# Fitting a nanobody to a PAS domain protein

A lone tyrosine sits on a helix of our target, a PAS domain-containing protein from Hyphomicrobiales. It is the only aromatic residue in a site that mixes nonpolar and charged side chains. The binder is a 113-residue nanobody with three binding loops, CDR1 to CDR3.

Target sequence: MTPFALPEKLDRDLVPVQSYWDGLRRAGNEMPFWDDVKQPVLEELGTGALLIDVFAQPERFRFNFLSRALNQGAASTLKGRFADEGALPHPFEYLRAQASAAVEARKPTYYRHEGDGGYARLLLPMWGDGRISMLLGAISSV

Starting nanobody: QVQLVESGGGLVQPGRSLRLSCAASGYDVSVLIMAWYRQAPGKQRELVASILPAGRTKYADSVKGRFTISRDNGKNTVYLQMNSLKPEDTAVYYCNVRQFDYWGQGTQVTVSS

Here is the predicted structure of the unmutated complex.
Amino acid sequence: MTPFALPEKLDRDLVPVQSYWDGLRRAGNEMPFWDDVKQPVLEELGTGALLIDVFAQPERFRFNFLSRALNQGAASTLKGRFADEGALPHPFEYLRAQASAAVEARKPTYYRHEGDGGYARLLLPMWGDGRISMLLGAISSV
Amino acid sequence: QVQLVESGGGLVQPGRSLRLSCAASGYDVSVLIMAWYRQAPGKQRELVASILPAGRTKYADSVKGRFTISRDNGKNTVYLQMNSLKPEDTAVYYCNVRQFDYWGQGTQVTVSS
């Protein structure tokens, strides 16, 4: 029931992004509005950060923004592409499943990839236009 | 909410040193982008130094080699060590949290004979 549940102790390099997301929440709301996010702040945090558009009927996910730390190699071609249009490169294994879980649970989600090239990925839902319409993501090497 | 309390300003002679402190509450400084800005009379506010969560620092060209920003996570405080002070460093110094655009009230630094 919790394949993408947060760990008891979040990876050190992911904490600044989670803290930013949490600090943008308005009083009483379970998640921030996506239009309160400032992309320059995501760049200054230094963690590999991304924004993903969330569509409904059908559910689809589109890469909107990747910070410089993440926007390298194969990832440099992802902006504007849907996550369901072909195989996703490392470090986007299981991205669609995690994103869908974040939308369904209306909560932060976490995925850890073990082994060589291991990483941890945080996906955080955000509100807009009466629904979850964007995810804030962060990826850190482990 | 983040609250910022600045201290350590004062009147000093040229060539001397001061250390400014910015005590934060409401958030752990280790996850914040903390910055010092200054504003001299009649001038625009300018970035002096910043420190990122990972510890990387940036400095304005006019203070490089003389000023050092640092962080003490145990005291939840950010410092600006200002060495070799010049009359041109005279300003109100402000602590800032970049993520949420929170500002302290400022502390006056005056460098004068």

Structures and outcomes here are computed, not measured, so every verdict on binding is a prediction from a modeled interface. Residues are numbered sequentially along each chain, without an antibody scheme. Each variant alters the current lead, initially the starting nanobody.

## L52->K

The binder's L52, in CDR2, only grazes target E44. Predicted binding strength for the L52->K variant is far lower than for the current lead. The variant cannot be placed reliably on the target. Lysine beside glutamate looks attractive, and the contacts do not explain the loss.

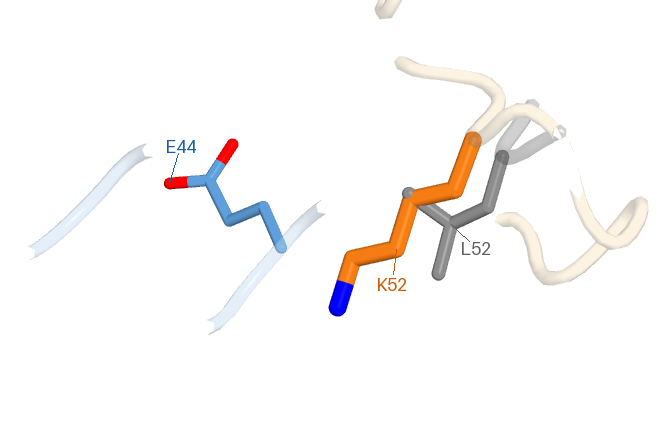
L52->K near target E44, with the old side chain gray, the new one orange and the target blue. Each close-up shows one of several predicted models, with close polar atoms joined by dashes; the discussion ignores those that don't recur across predictions.

## L52->N and Q99->I

This variant pairs asparagine at 52, near target E44, with isoleucine in place of CDR3's Q99, which rests against target Y20, V41 and L45. With these substitutions, the modeled complex weakens sharply. No dependable arrangement emerges. Branched isoleucine may fit poorly where flexible glutamine lies, but either change could be responsible.

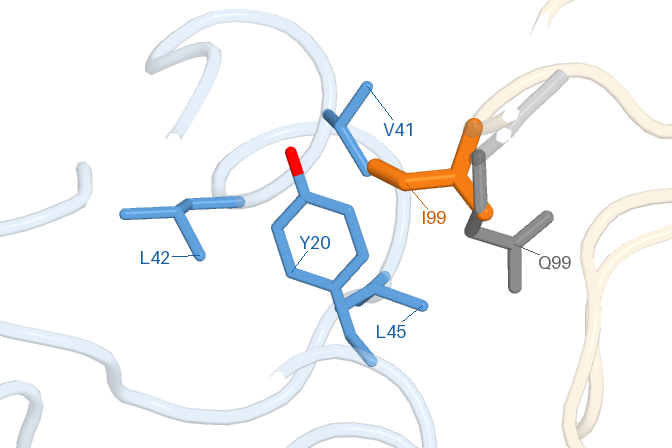
Q99->I laid onto the earlier design's pose, beside target Y20, V41, L42 and L45.

## V31->T and P53->V

V31 in CDR1 meets target V15, P16 and S19, while P53 in CDR2 also touches P16. According to the prediction, the pair makes the binder worse at holding the target. Its placement becomes uncertain. Threonine's hydroxyl may suit this largely nonpolar patch poorly, or losing proline may loosen CDR2.

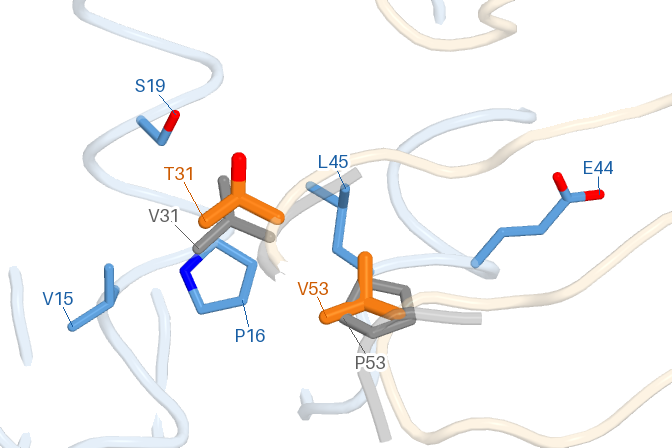
V31->T and P53->V with target V15, P16, S19, E44 and L45.

## R98->L

R98 in CDR3 lies against target E44 and forms a salt bridge with it. Set against the current lead, the R98->L variant is a much weaker predicted binder. Its contacts cannot be assigned with confidence. Leucine plausibly gives up arginine's interactions without supplying a useful replacement.

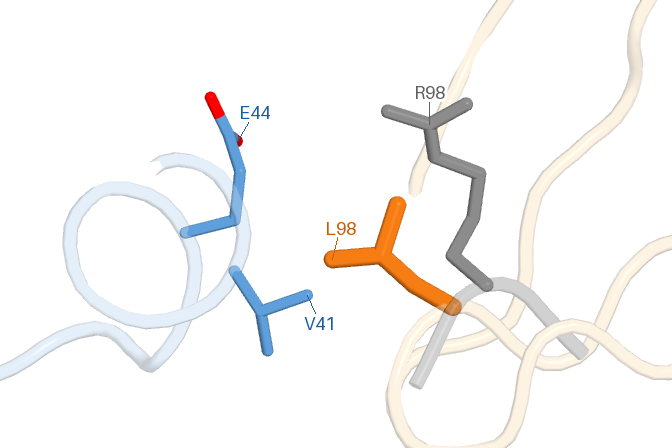
R98->L beside target V41 and E44.

## L52->G and F100->S

Binder L52 skims target E44, and CDR3's F100 nestles against target Y20, G23 and L24. Computed binding strength for this variant falls far below the current lead's. No clear binding geometry remains. Losing the phenyl ring probably leaves a gap against the helix, though glycine could also unsettle CDR2.

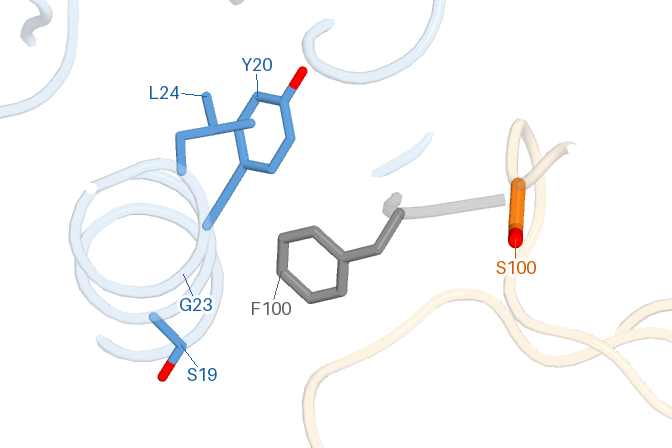
F100->S laid onto the earlier design's pose, with target S19, Y20, G23 and L24.

## P53->E and F100->D

Acidic residues replace binder P53, which contacts target P16, and binder F100, which covers target Y20, G23 and L24. The complex is predicted to weaken greatly as a result. The nanobody finds no convincing position. Burying charge against nonpolar surfaces is a likely cost at either spot.

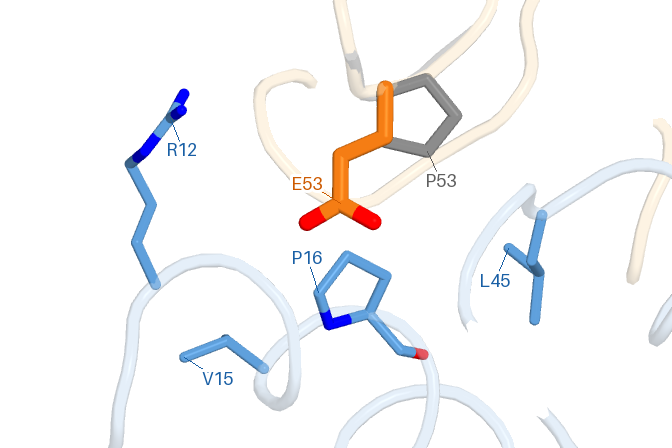
P53->E laid onto the earlier design's pose, near target R12, V15, P16 and L45.

## P53->I and A54->K

In CDR2, P53 touches target P16, while A54 has no lasting partner. The prediction is that these substitutions make the binder better at holding the target, and this variant becomes the current lead.

I53 spans target P16 and L45, although binder I33 loses its own contact with L45. K54 forms a salt bridge with target D13 and leans on G46. Both broader nonpolar contact and charge pairing may help, but their shares cannot be separated.

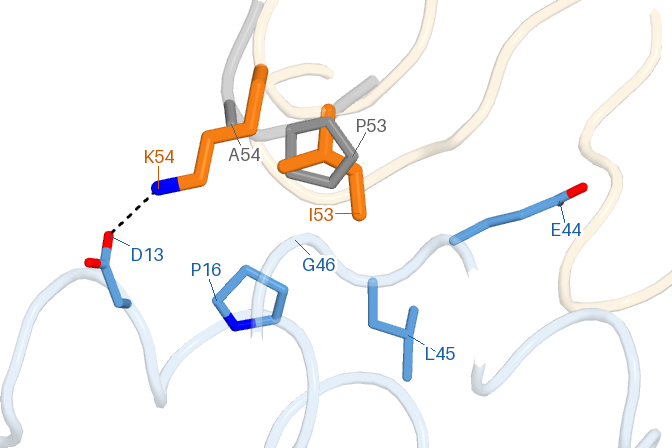
P53->I and A54->K with target D13, P16, E44, L45 and G46.

## Y27->V

Y27 in CDR1 rests on target S19 and hydrogen-bonds to the backbone of G23. Compared with the current lead, the Y27->V variant is expected to bind far more weakly. Where it would sit is unclear. Valine is short and has no hydroxyl, so it probably cannot reproduce tyrosine's hold on the helix.

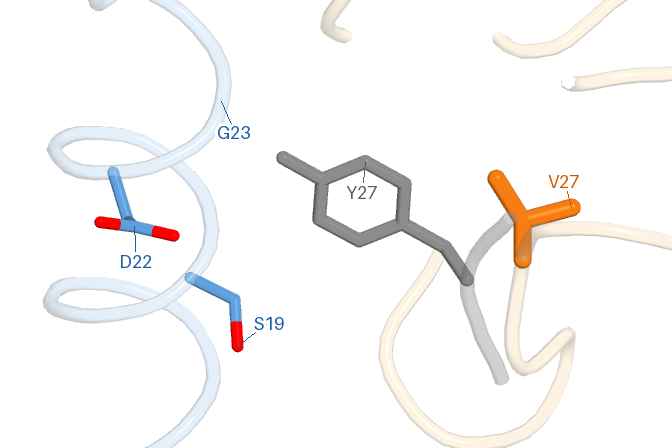
Y27->V beside target S19, D22 and G23.

## I33->P and R98->D

I33 in CDR1 and R98 in CDR3 both contact target E44, the arginine through a salt bridge as well. Modeled binding strength for this variant is far lower than for the current lead. There is no trustworthy picture of its interface. Aspartate may repel E44, and proline may distort the binder's backbone.

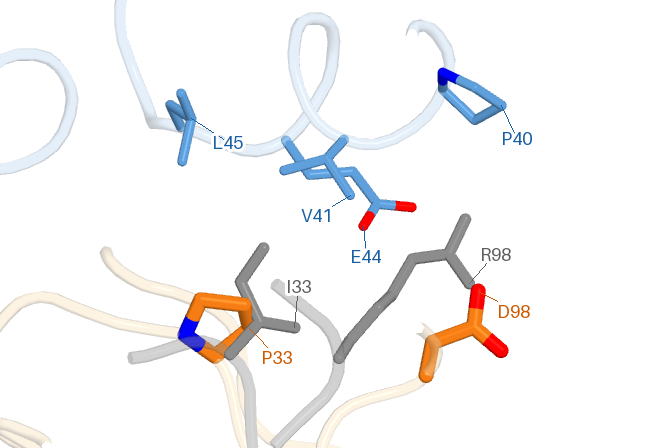
I33->P and R98->D laid onto the earlier design's pose, with target P40, V41, E44 and L45.

## F100->L

Here binder F100, seated against target Y20, G23 and L24, changes alone. Owing to F100->L, the predicted complex weakens severely. The variant has no well-defined placement. Since leucine is also nonpolar, the size and flat face of the ring seem to matter, perhaps because target G23, lacking a side chain, leaves room to fill.

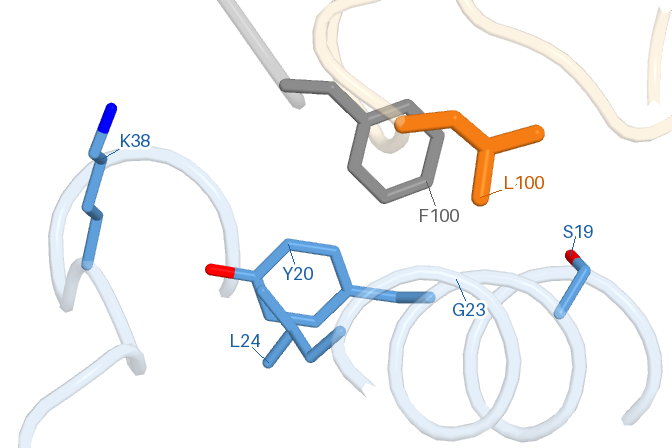
F100->L with target S19, Y20, G23, L24 and K38.

## Y27->F and V31->I

Binder Y27 touches target S19 and hydrogen-bonds to G23's backbone, while binder V31 meets target P16 and S19. By the prediction, this pair leaves the binder worse at holding the target.

F27 merely brushes G23, and I31 only skims P16 and S19. Elsewhere, binder L52 settles against target E44 and binder D101 gains a salt bridge with target K38. These apparently fail to offset the missing hydroxyl, the extra bulk at 31, or both.

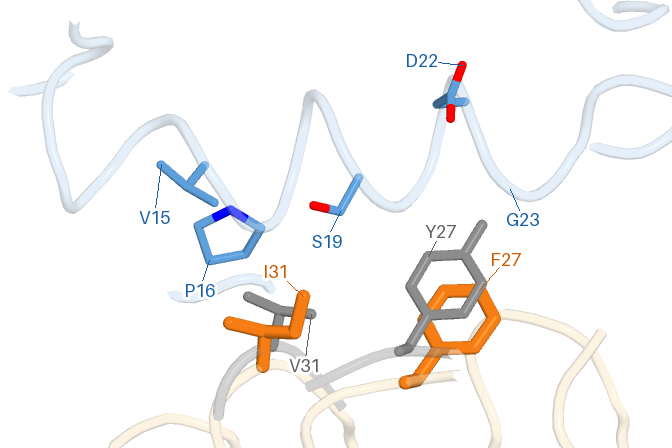
Y27->F and V31->I with target V15, P16, S19, D22 and G23.

## I53->K

The binder's I53 lies against target P16 and L45. Next to the current lead, the I53->K variant is computed to be a far weaker binder. Its position on the target is unresolved. A charged side chain is probably a poor match for these nonpolar neighbors, even with acidic residues nearby.

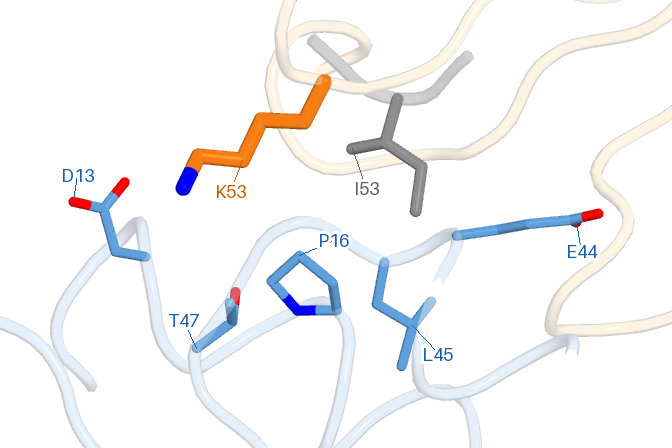
I53->K with target D13, P16, E44, L45 and T47.

## Y27->K and K54->V

Binder Y27 engages target S19 and G23's backbone, and binder K54 pairs with target D13 while touching G46. Predicted binding strength for this variant is much lower than for the current lead. K27 makes only glancing contact with target S19, D22 and G23, and V54 hardly reaches G46. Losing the hydrogen bond and salt bridge together likely explains the drop.

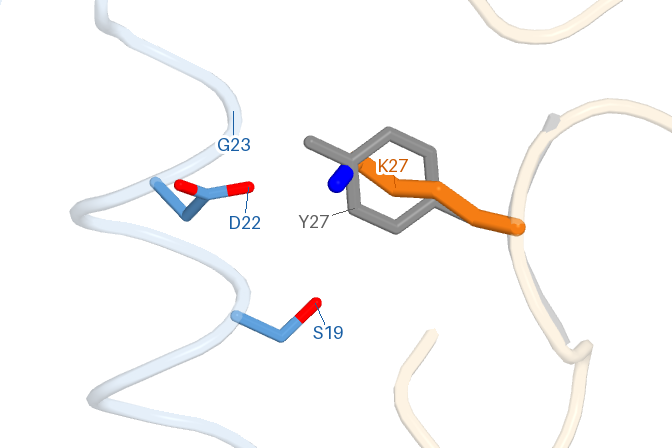
Y27->K beside target S19, D22 and G23.

## R98->Y

In the current lead, R98 still lies along target E44 and pairs with its charge. With R98->Y, the modeled complex strengthens, and the substitution is carried forward. Y98 now presses against target V41. The salt bridge from this position is therefore dispensable, perhaps because a broad ring offers packing that leucine cannot.

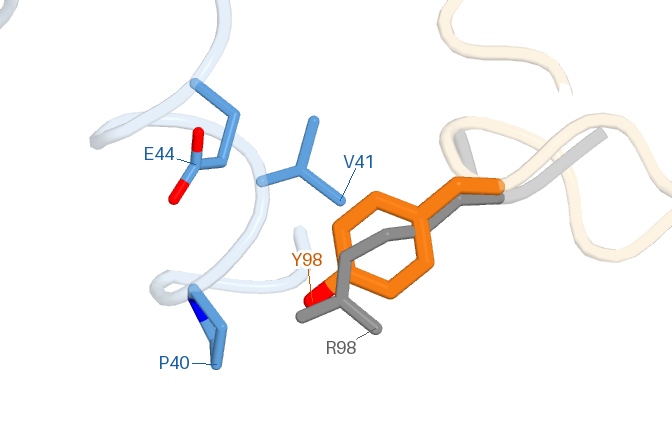
R98->Y with target P40, V41 and E44.

## S30->D and L52->K

S30 in CDR1 has no consistent target contact, and binder L52 just brushes target E44. According to the prediction, the pair improves the binder's hold, so both substitutions are kept.

D30 forms a salt bridge with target R12, K52 forms one with E44, and binder Y27 gains a hydrogen bond to target D22. Yet L52->K alone fares very badly in the starting nanobody. Removing R98 may have freed E44 for a new partner, or D30 may supply the gain. No variant separates these explanations.

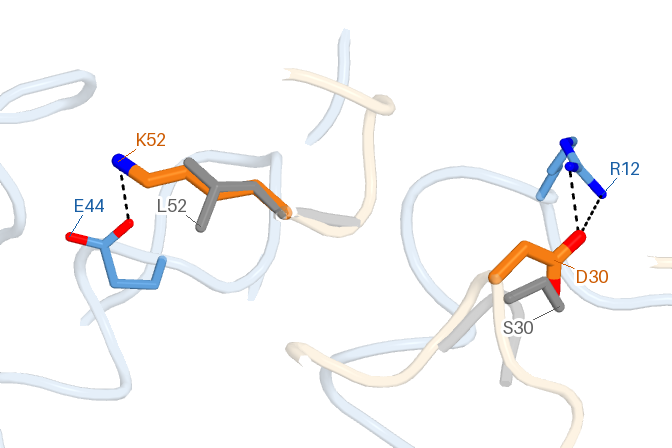
S30->D and L52->K with target R12 and E44.

## The resulting design

The best design combines S30->D, L52->K, P53->I, A54->K and R98->Y. It is predicted to bind far better than the start, with moderate confidence in the modeled interface.

Final sequence: QVQLVESGGGLVQPGRSLRLSCAASGYDVDVLIMAWYRQAPGKQRELVASIKIKGRTKYADSVKGRFTISRDNGKNTVYLQMNSLKPEDTAVYYCNVYQFDYWGQGTQVTVSS

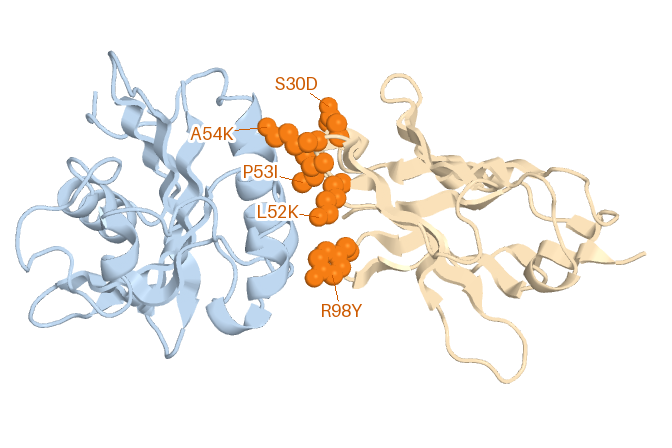
The whole final complex, with the target pale blue, the binder pale orange and side chains that differ from the start as orange spheres.

## What this target wants

The predictions favor aromatic rings against the target helix around Y20 and G23: phenylalanine at binder position 100 and a hydrogen-bonding tyrosine at 27. Around them, binder V31 and I53 provide nonpolar cover for target P16, while binder Y98 and Q99 meet target V41. The favored design also matches charges, pairing binder D30, K52 and K54 with target R12, E44 and D13 respectively, though none of these is shown to help alone.

The predictions argue against smaller side chains at binder positions 27 and 100, charge at 53, and leucine at 98. They also disfavor adding K52 to the starting nanobody, where R98 already claims target E44, so a promising charge pair is best judged together with its neighbors.